Reshaping a minibinder against oligoribonuclease

The starting design was a 72-residue minibinder that met its target, an oligoribonuclease from Gammaproteobacteria, with two helices and the loop between them. The structures and outcomes described here all came from computer prediction, and none was confirmed by experiment.

Target: MNETNFIWCDLEMTGLDPDIHYPVEIATLITNSRFEIIAEGPDLIIHQPSNVLKKSSPVAKTMHETSGLWDKITSSSISIEEAEIKTLEFLRKHASPGISPMCGNTISQDRRFLIKYMPKLAEFFHYRHLDVTSLKIVYETLEKDKNITFSKKNTHRAMDDIKESVAELNFYLKHMIKQDEIL

Starting design: MSEKEKIRKAILEGLESLQYSMQKDDKKGMKVAIKYIREEIDKYYNEIGEPFEDGDAELVYKTIEEAEKILS

A model of the two together, with the target as the first chain:
Amino acid sequence: MNETNFIWCDLEMTGLDPDIHYPVEIATLITNSRFEIIAEGPDLIIHQPSNVLKKSSPVAKTMHETSGLWDKITSSSISIEEAEIKTLEFLRKHASPGISPMCGNTISQDRRFLIKYMPKLAEFFHYRHLDVTSLKIVYETLEKDKNITFSKKNTHRAMDDIKESVAELNFYLKHMIKQDEIL
Amino acid sequence: MSEKEKIRKAILEGLESLQYSMQKDDKKGMKVAIKYIREEIDKYYNEIGEPFEDGDAELVYKTIEEAEKILS
């Protein structure tokens, strides 16, 4: 196992409150220490019954309907437990338990859901986060040219959204790390 | 819970969704949340007979304005 590998995660949910809402899609991927994608994990749509989906936040429901995810949730045969197991099987091939921070955008929200619904997966990550949203805040605060920005599609599909998070990090690294041979 | 409190709760839940979408740079989510919040504010006025103007309203309107600048 390469200890420098980073695990990226994205979760789609029925809303923002883990006490009310449930996961409906999870995807993971692996980058190396240069943040190049080296493996894509499974992208798993998680079954939820109609009584859970009826309690979805209106914004989440609209976004999942627009992305095409909504109809696939009820037809999925994959349980939360099964999604956790399949994800862990992938991660163990590429990373050691407890070493990688959890990587993504606003990833603390995803971690709240993982702690509740997929605790073995949550424990596989180091307790730290690589949260690209923190870099976004720094970049937007310091960058004077407002036309040099990163644009995301945000399709609300987990694998697509993770890939955009990795691309976003690489955008900030490129534009914030300058080699300055002239002072 | 009164109808006034239900609509107020819906507005604040919409605000949470808008803030989350802004944090993720999710322009589609921002548009959906703004539309939802505005619909609930209109519902508040139409069904309660009062404009939505208490202390929470300032944050809601300011956040919508910020989001609209990002979207423009």

On the binder's first helix, E16 lay against target L16, S17 against V59, and Y20 against L16, T106 and Q109. Binder K24 formed a salt bridge with target D10 and a backbone hydrogen bond to K152. In the loop, D25 paired with target K136, and D26 hydrogen-bonded to H156. On the second helix, V32, A33 and Y36 covered a helical stretch of the target comprising P58, V59, T62 and M63.

1. Swapping S to F at position 21 scored above the starting design. The serine, on the first helix, had made no lasting contact, whereas the phenylalanine reached target V59. The larger, nonpolar side chain probably helped by covering more of this greasy patch. F21 was carried into the running best.

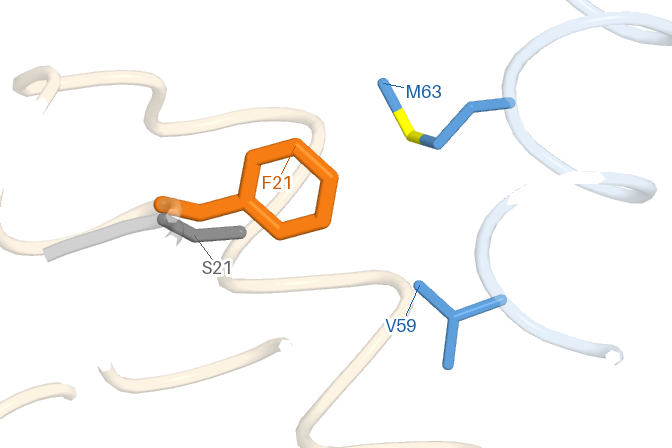
S to F at position 21 near target V59 and M63, with the old side chain in gray, the new one in orange and target residues in blue. Dashes in these pictures mark polar contacts in a single prediction; the text goes by what most predictions agree on, which may be fewer bonds.

2. Changing D to M at position 26 and A to I at position 33 scored far below the running best. Binder D26 had rested on target N154 and A33 on V59, but the variant could not be placed reliably on the target. Isoleucine may have been too bulky for alanine's spot, though either swap could have been responsible.

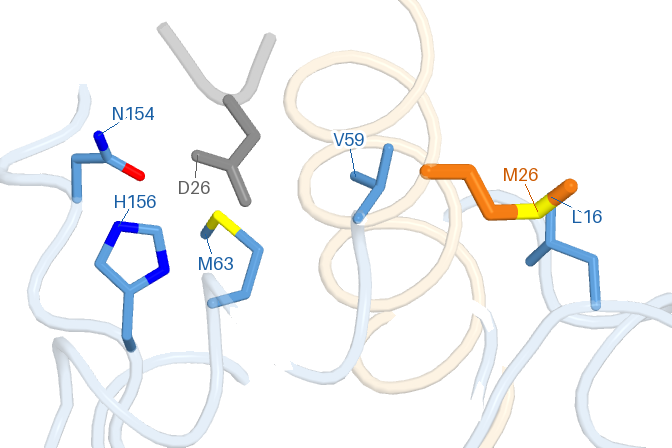
D to M at position 26, laid onto the earlier design's pose, with target L16, V59, M63, N154 and H156.

3. With S to D at position 17, the design scored about level with the running best. Aspartate leaned on target V59 as serine had, while binder E16 lost its contact with target L16. The added charge found no evident partner, and the swap was not kept.

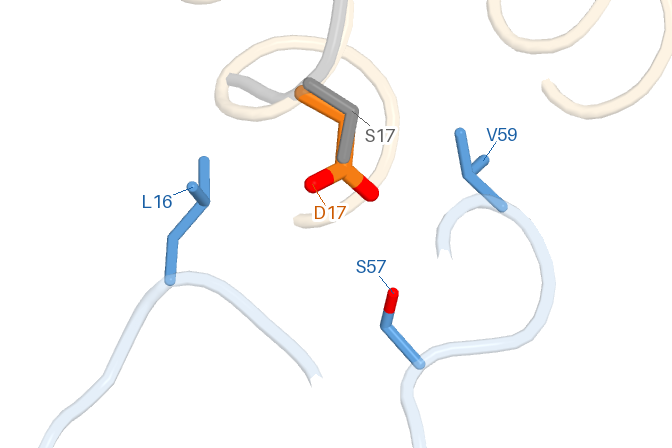
S to D at position 17 with target L16, S57 and V59.

4. Pairing S to D at position 17 with D to G at position 25 scored above the running best. Binder D17 again met target V59, and E16 again slipped off L16. In the loop, D25 had pressed against target K136, while glycine only grazed K136, K152 and N154. Since D17 alone had been neutral, the gain pointed to glycine, which may have let the loop bend more comfortably. Both swaps were kept.

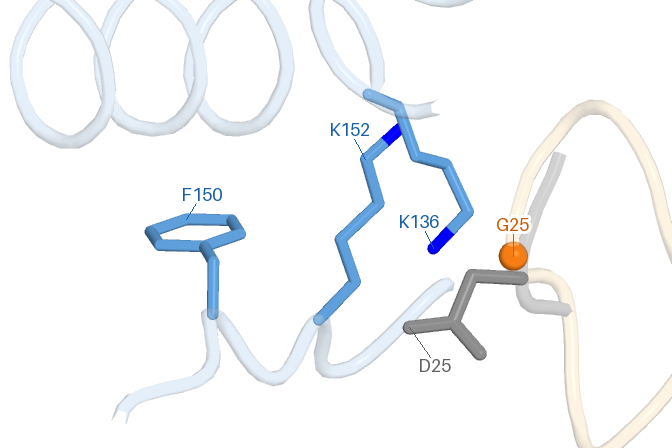
D to G at position 25 with target K136, F150 and K152.

5. Swapping K to R at position 24 and Y to F at position 36 scored on a par with the running best. Arginine preserved the salt bridge to target D10 and traded the backbone bond to K152 for a hydrogen bond to the N105 backbone and contact with N105 and T106. Phenylalanine covered target P58 and V59 just as tyrosine had. Retaining the charge and the ring apparently sufficed, but neither swap was adopted.

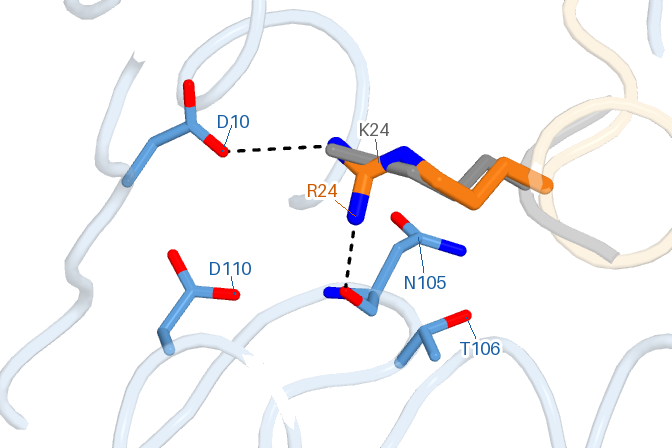
K to R at position 24 with target D10, N105, T106 and D110.

6. The combination of E to A at position 16 and D to T at position 17 scored below the running best. Position 16 only brushed target L16 before and after, and threonine took over aspartate's contact with V59. Binder F21, one helical turn along, lost touch with V59. That may have mattered, but the two swaps could not be judged separately.

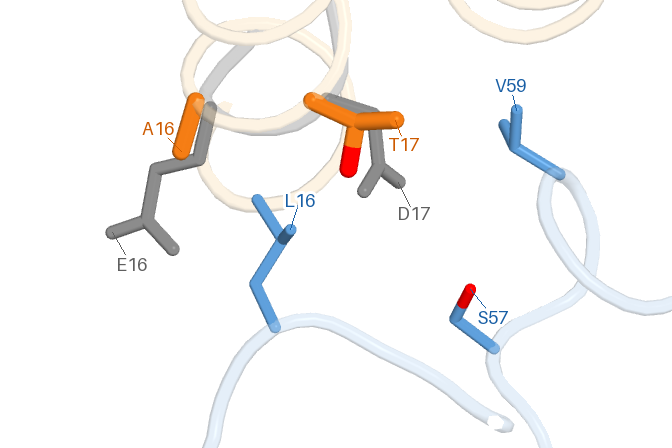
E to A at position 16 and D to T at position 17, with target L16, S57 and V59.

7. Changing Y to V at position 20 and K to E at position 27 scored far below the running best. Binder Y20 had spanned target L16, T106 and Q109, while K27 had scarcely reached N154. The variant had no dependable predicted placement. Losing the broad ring seemed the likelier cause, although the charge reversal could also have contributed.

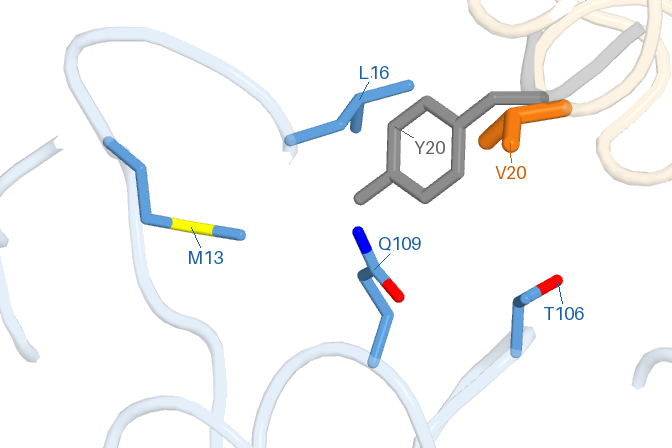
Y to V at position 20 with target M13, L16, T106 and Q109.

8. On its own, Y to V at position 36 scored far below the running best. Valine still touched target P58 and V59 from the second helix. Elsewhere, binder D17 gained a hydrogen bond to target S57, and K24 met T106 but lost its backbone bond to K152. Given that phenylalanine had been tolerated in step 5, this spot probably needed a flat ring against the proline, which a short, branched side chain could not replace.

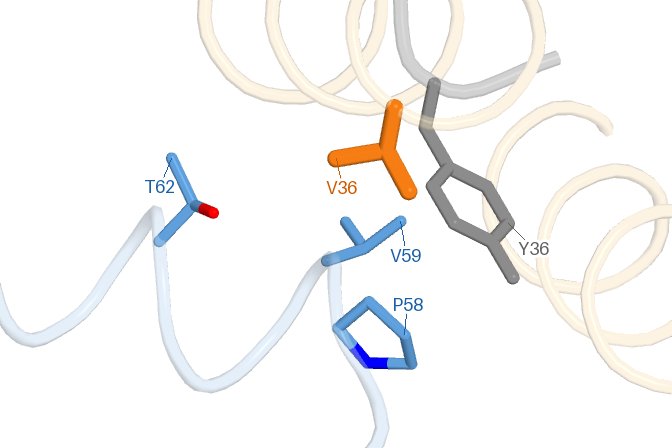
Y to V at position 36 with target P58, V59 and T62.

9. Swapping F to V at position 21 and Q to N at position 23 scored much the same as the running best. Position 21 shifted from target V59 to M63. Binder Q23 had skimmed target T106, T133 and K136, whereas N23 made a backbone hydrogen bond to T133. Either the smaller nonpolar residue was adequate or the two effects cancelled. Neither swap was kept.

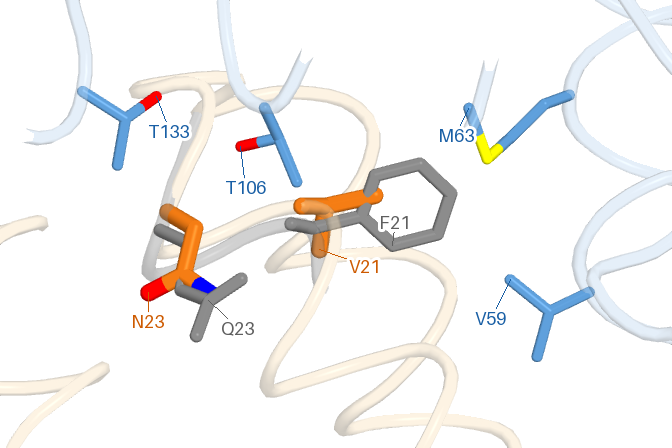
F to V at position 21 and Q to N at position 23, with target V59, M63, T106 and T133.

10. With D to T at position 26 and D to E at position 42, the design scored above the running best. Binder D26 had touched target N154 and hydrogen-bonded to H156, while threonine only grazed M63. Position 42, on the second helix, had no persistent contact in either form. Binder M22 gained a backbone hydrogen bond to target K136, K27 bonded to S151, and F21 left V59, now lying against M63. The loop may have settled differently, but neither swap was tested alone. Both joined the running best.

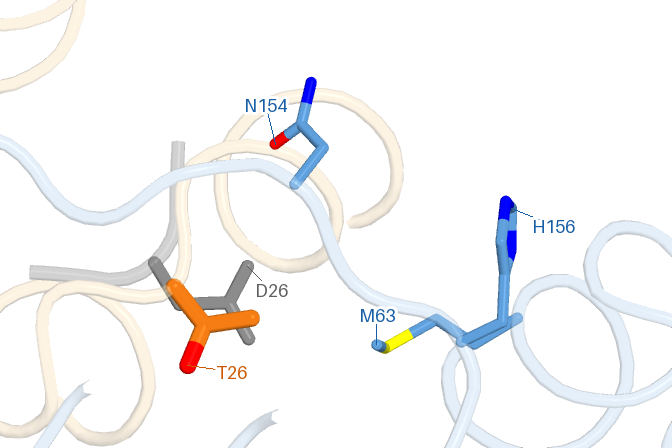
D to T at position 26 with target M63, N154 and H156.

11. Changing F to L at position 21 and A to S at position 33 scored far below the running best. The new residues kept the old partners, target M63 and V59 respectively. Binder K28 picked up target N154, but the bonds from M22 to K136 and from K27 to S151 disappeared. A polar hydroxyl against V59 may have been costly, though leucine's part remained unknown.

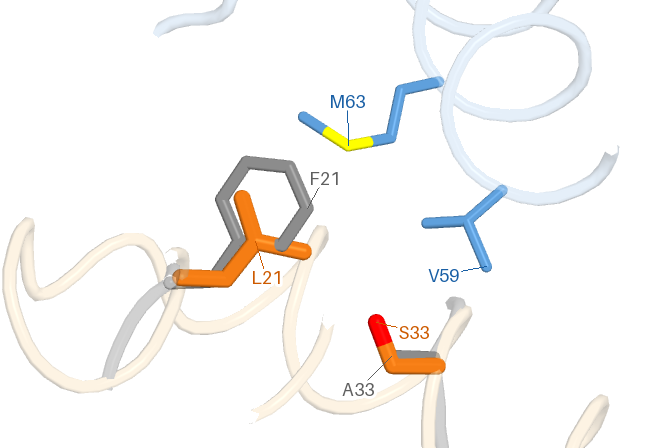
F to L at position 21 and A to S at position 33, with target V59 and M63.

12. Together, E to L at position 16 and K to D at position 24 scored far below the running best. Leucine, like glutamate, hardly met target L16. Aspartate kept the backbone bond to target K152 and hydrogen-bonded to T106, but the salt bridge with D10 was gone, as were the backbone bonds from binder M22 to target K136 and from Q23 to T133. Placing a negative charge near D10 was the likely problem.

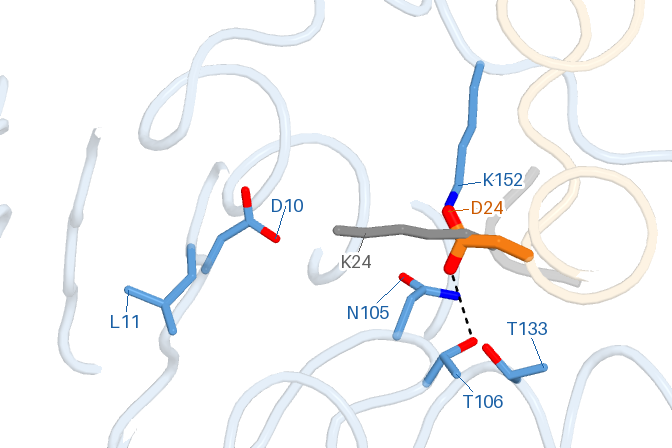
K to D at position 24 with target D10, L11, N105, T106, T133 and K152.

13. The single swap D to V at position 17 scored below the running best. Valine kept the contact with target V59 and added one with L16, so the contacts did not explain the drop. Valine's branched shape suits helices poorly, which might also have applied to threonine in step 6.

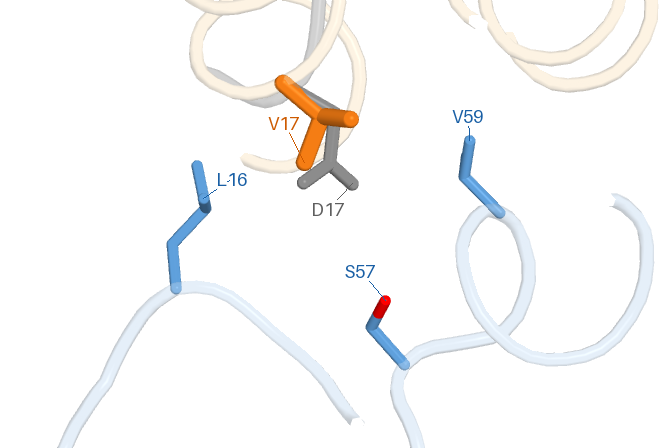
D to V at position 17 with target L16, S57 and V59.

14. Reverting D to S at position 17 and G to D at position 25 scored far below the running best. Serine stayed on target V59, and D25 formed a salt bridge with K136, which glycine had only brushed. Binder K24 even gained a salt bridge to target D110, but M22 lost its backbone bond to K136. Read alongside steps 3 and 4, this suggested that glycine in the loop was worth more than the extra charge pairs.

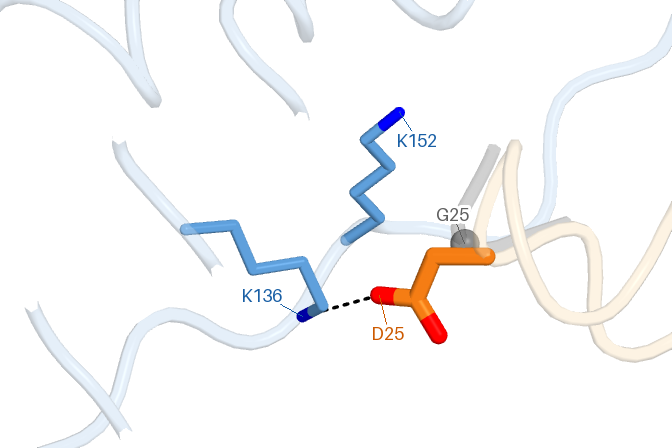
G to D at position 25 with target K136 and K152.

15. Swapping K to A at position 24 scored far below the running best. The backbone bond to target K152 survived, but the salt bridge with D10 did not, and binder M22, Q23 and K27 all lost their hydrogen bonds to the target. This lone swap suggested that the long, positive side chain anchored the end of the first helix.

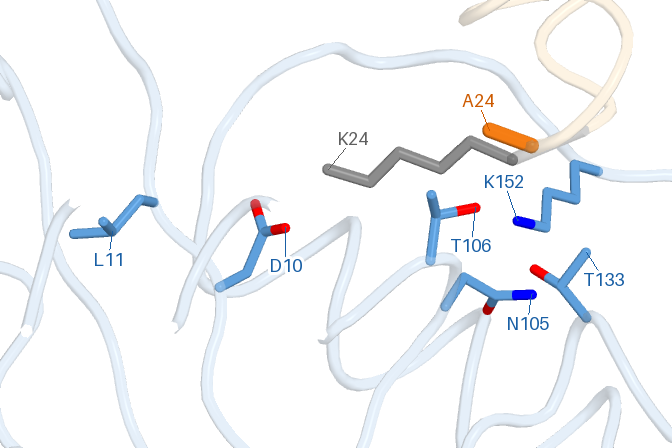
K to A at position 24 with target D10, L11, N105, T106, T133 and K152.

16. Changing D to R at position 17 and F to R at position 21 scored far below the running best. The original residues had sat against target V59 and M63, and with the arginines the prediction found no convincing arrangement. Two long, charged side chains were probably a poor match for that nonpolar surface.

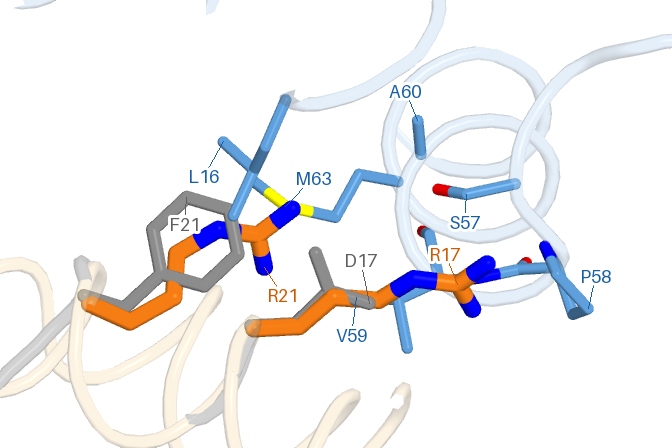
D to R at position 17 and F to R at position 21, laid onto the earlier design's pose, with target L16, S57, P58, V59, A60 and M63.

The best design overall came from step 10 and carried D17, F21, G25, T26 and E42. It scored far above the start and had a confidently predicted interface.

Final design: MSEKEKIRKAILEGLEDLQYFMQKGTKKGMKVAIKYIREEIEKYYNEIGEPFEDGDAELVYKTIEEAEKILS

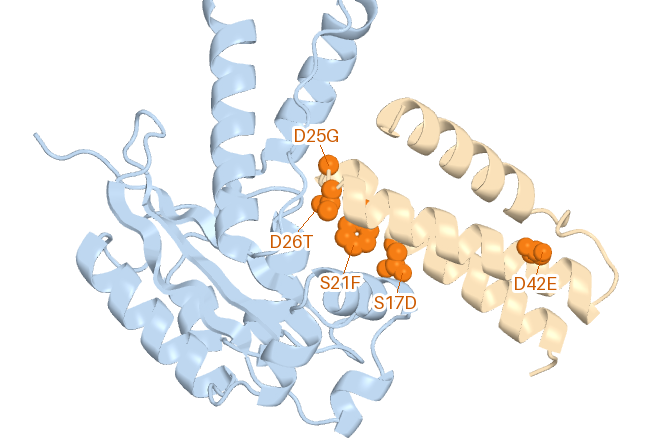
The whole final complex, with the target in pale blue, the binder in pale orange and side chains that differ from the start as orange spheres.

For this target, the predictions favored a long, positive side chain at binder position 24, reaching target D10, and nonpolar cover for target P58, V59 and M63. That cover came from an aromatic ring at 36, a nonpolar residue at 21, preferably phenylalanine, and the small V32 and A33. Y20 lay across target L16, T106 and Q109, although its importance, like that of A33, was inferred only from paired swaps. In the loop, the predictions favored glycine at 25 and, less certainly, threonine at 26, with nearby hydrogen bonds to target T133, K136, S151 and K152. They argued against removing the positive charge at 24, shrinking the ring at 36, placing valine at 17 or putting arginines at both 17 and 21. Extra contacts alone were no sign of a better predicted interface.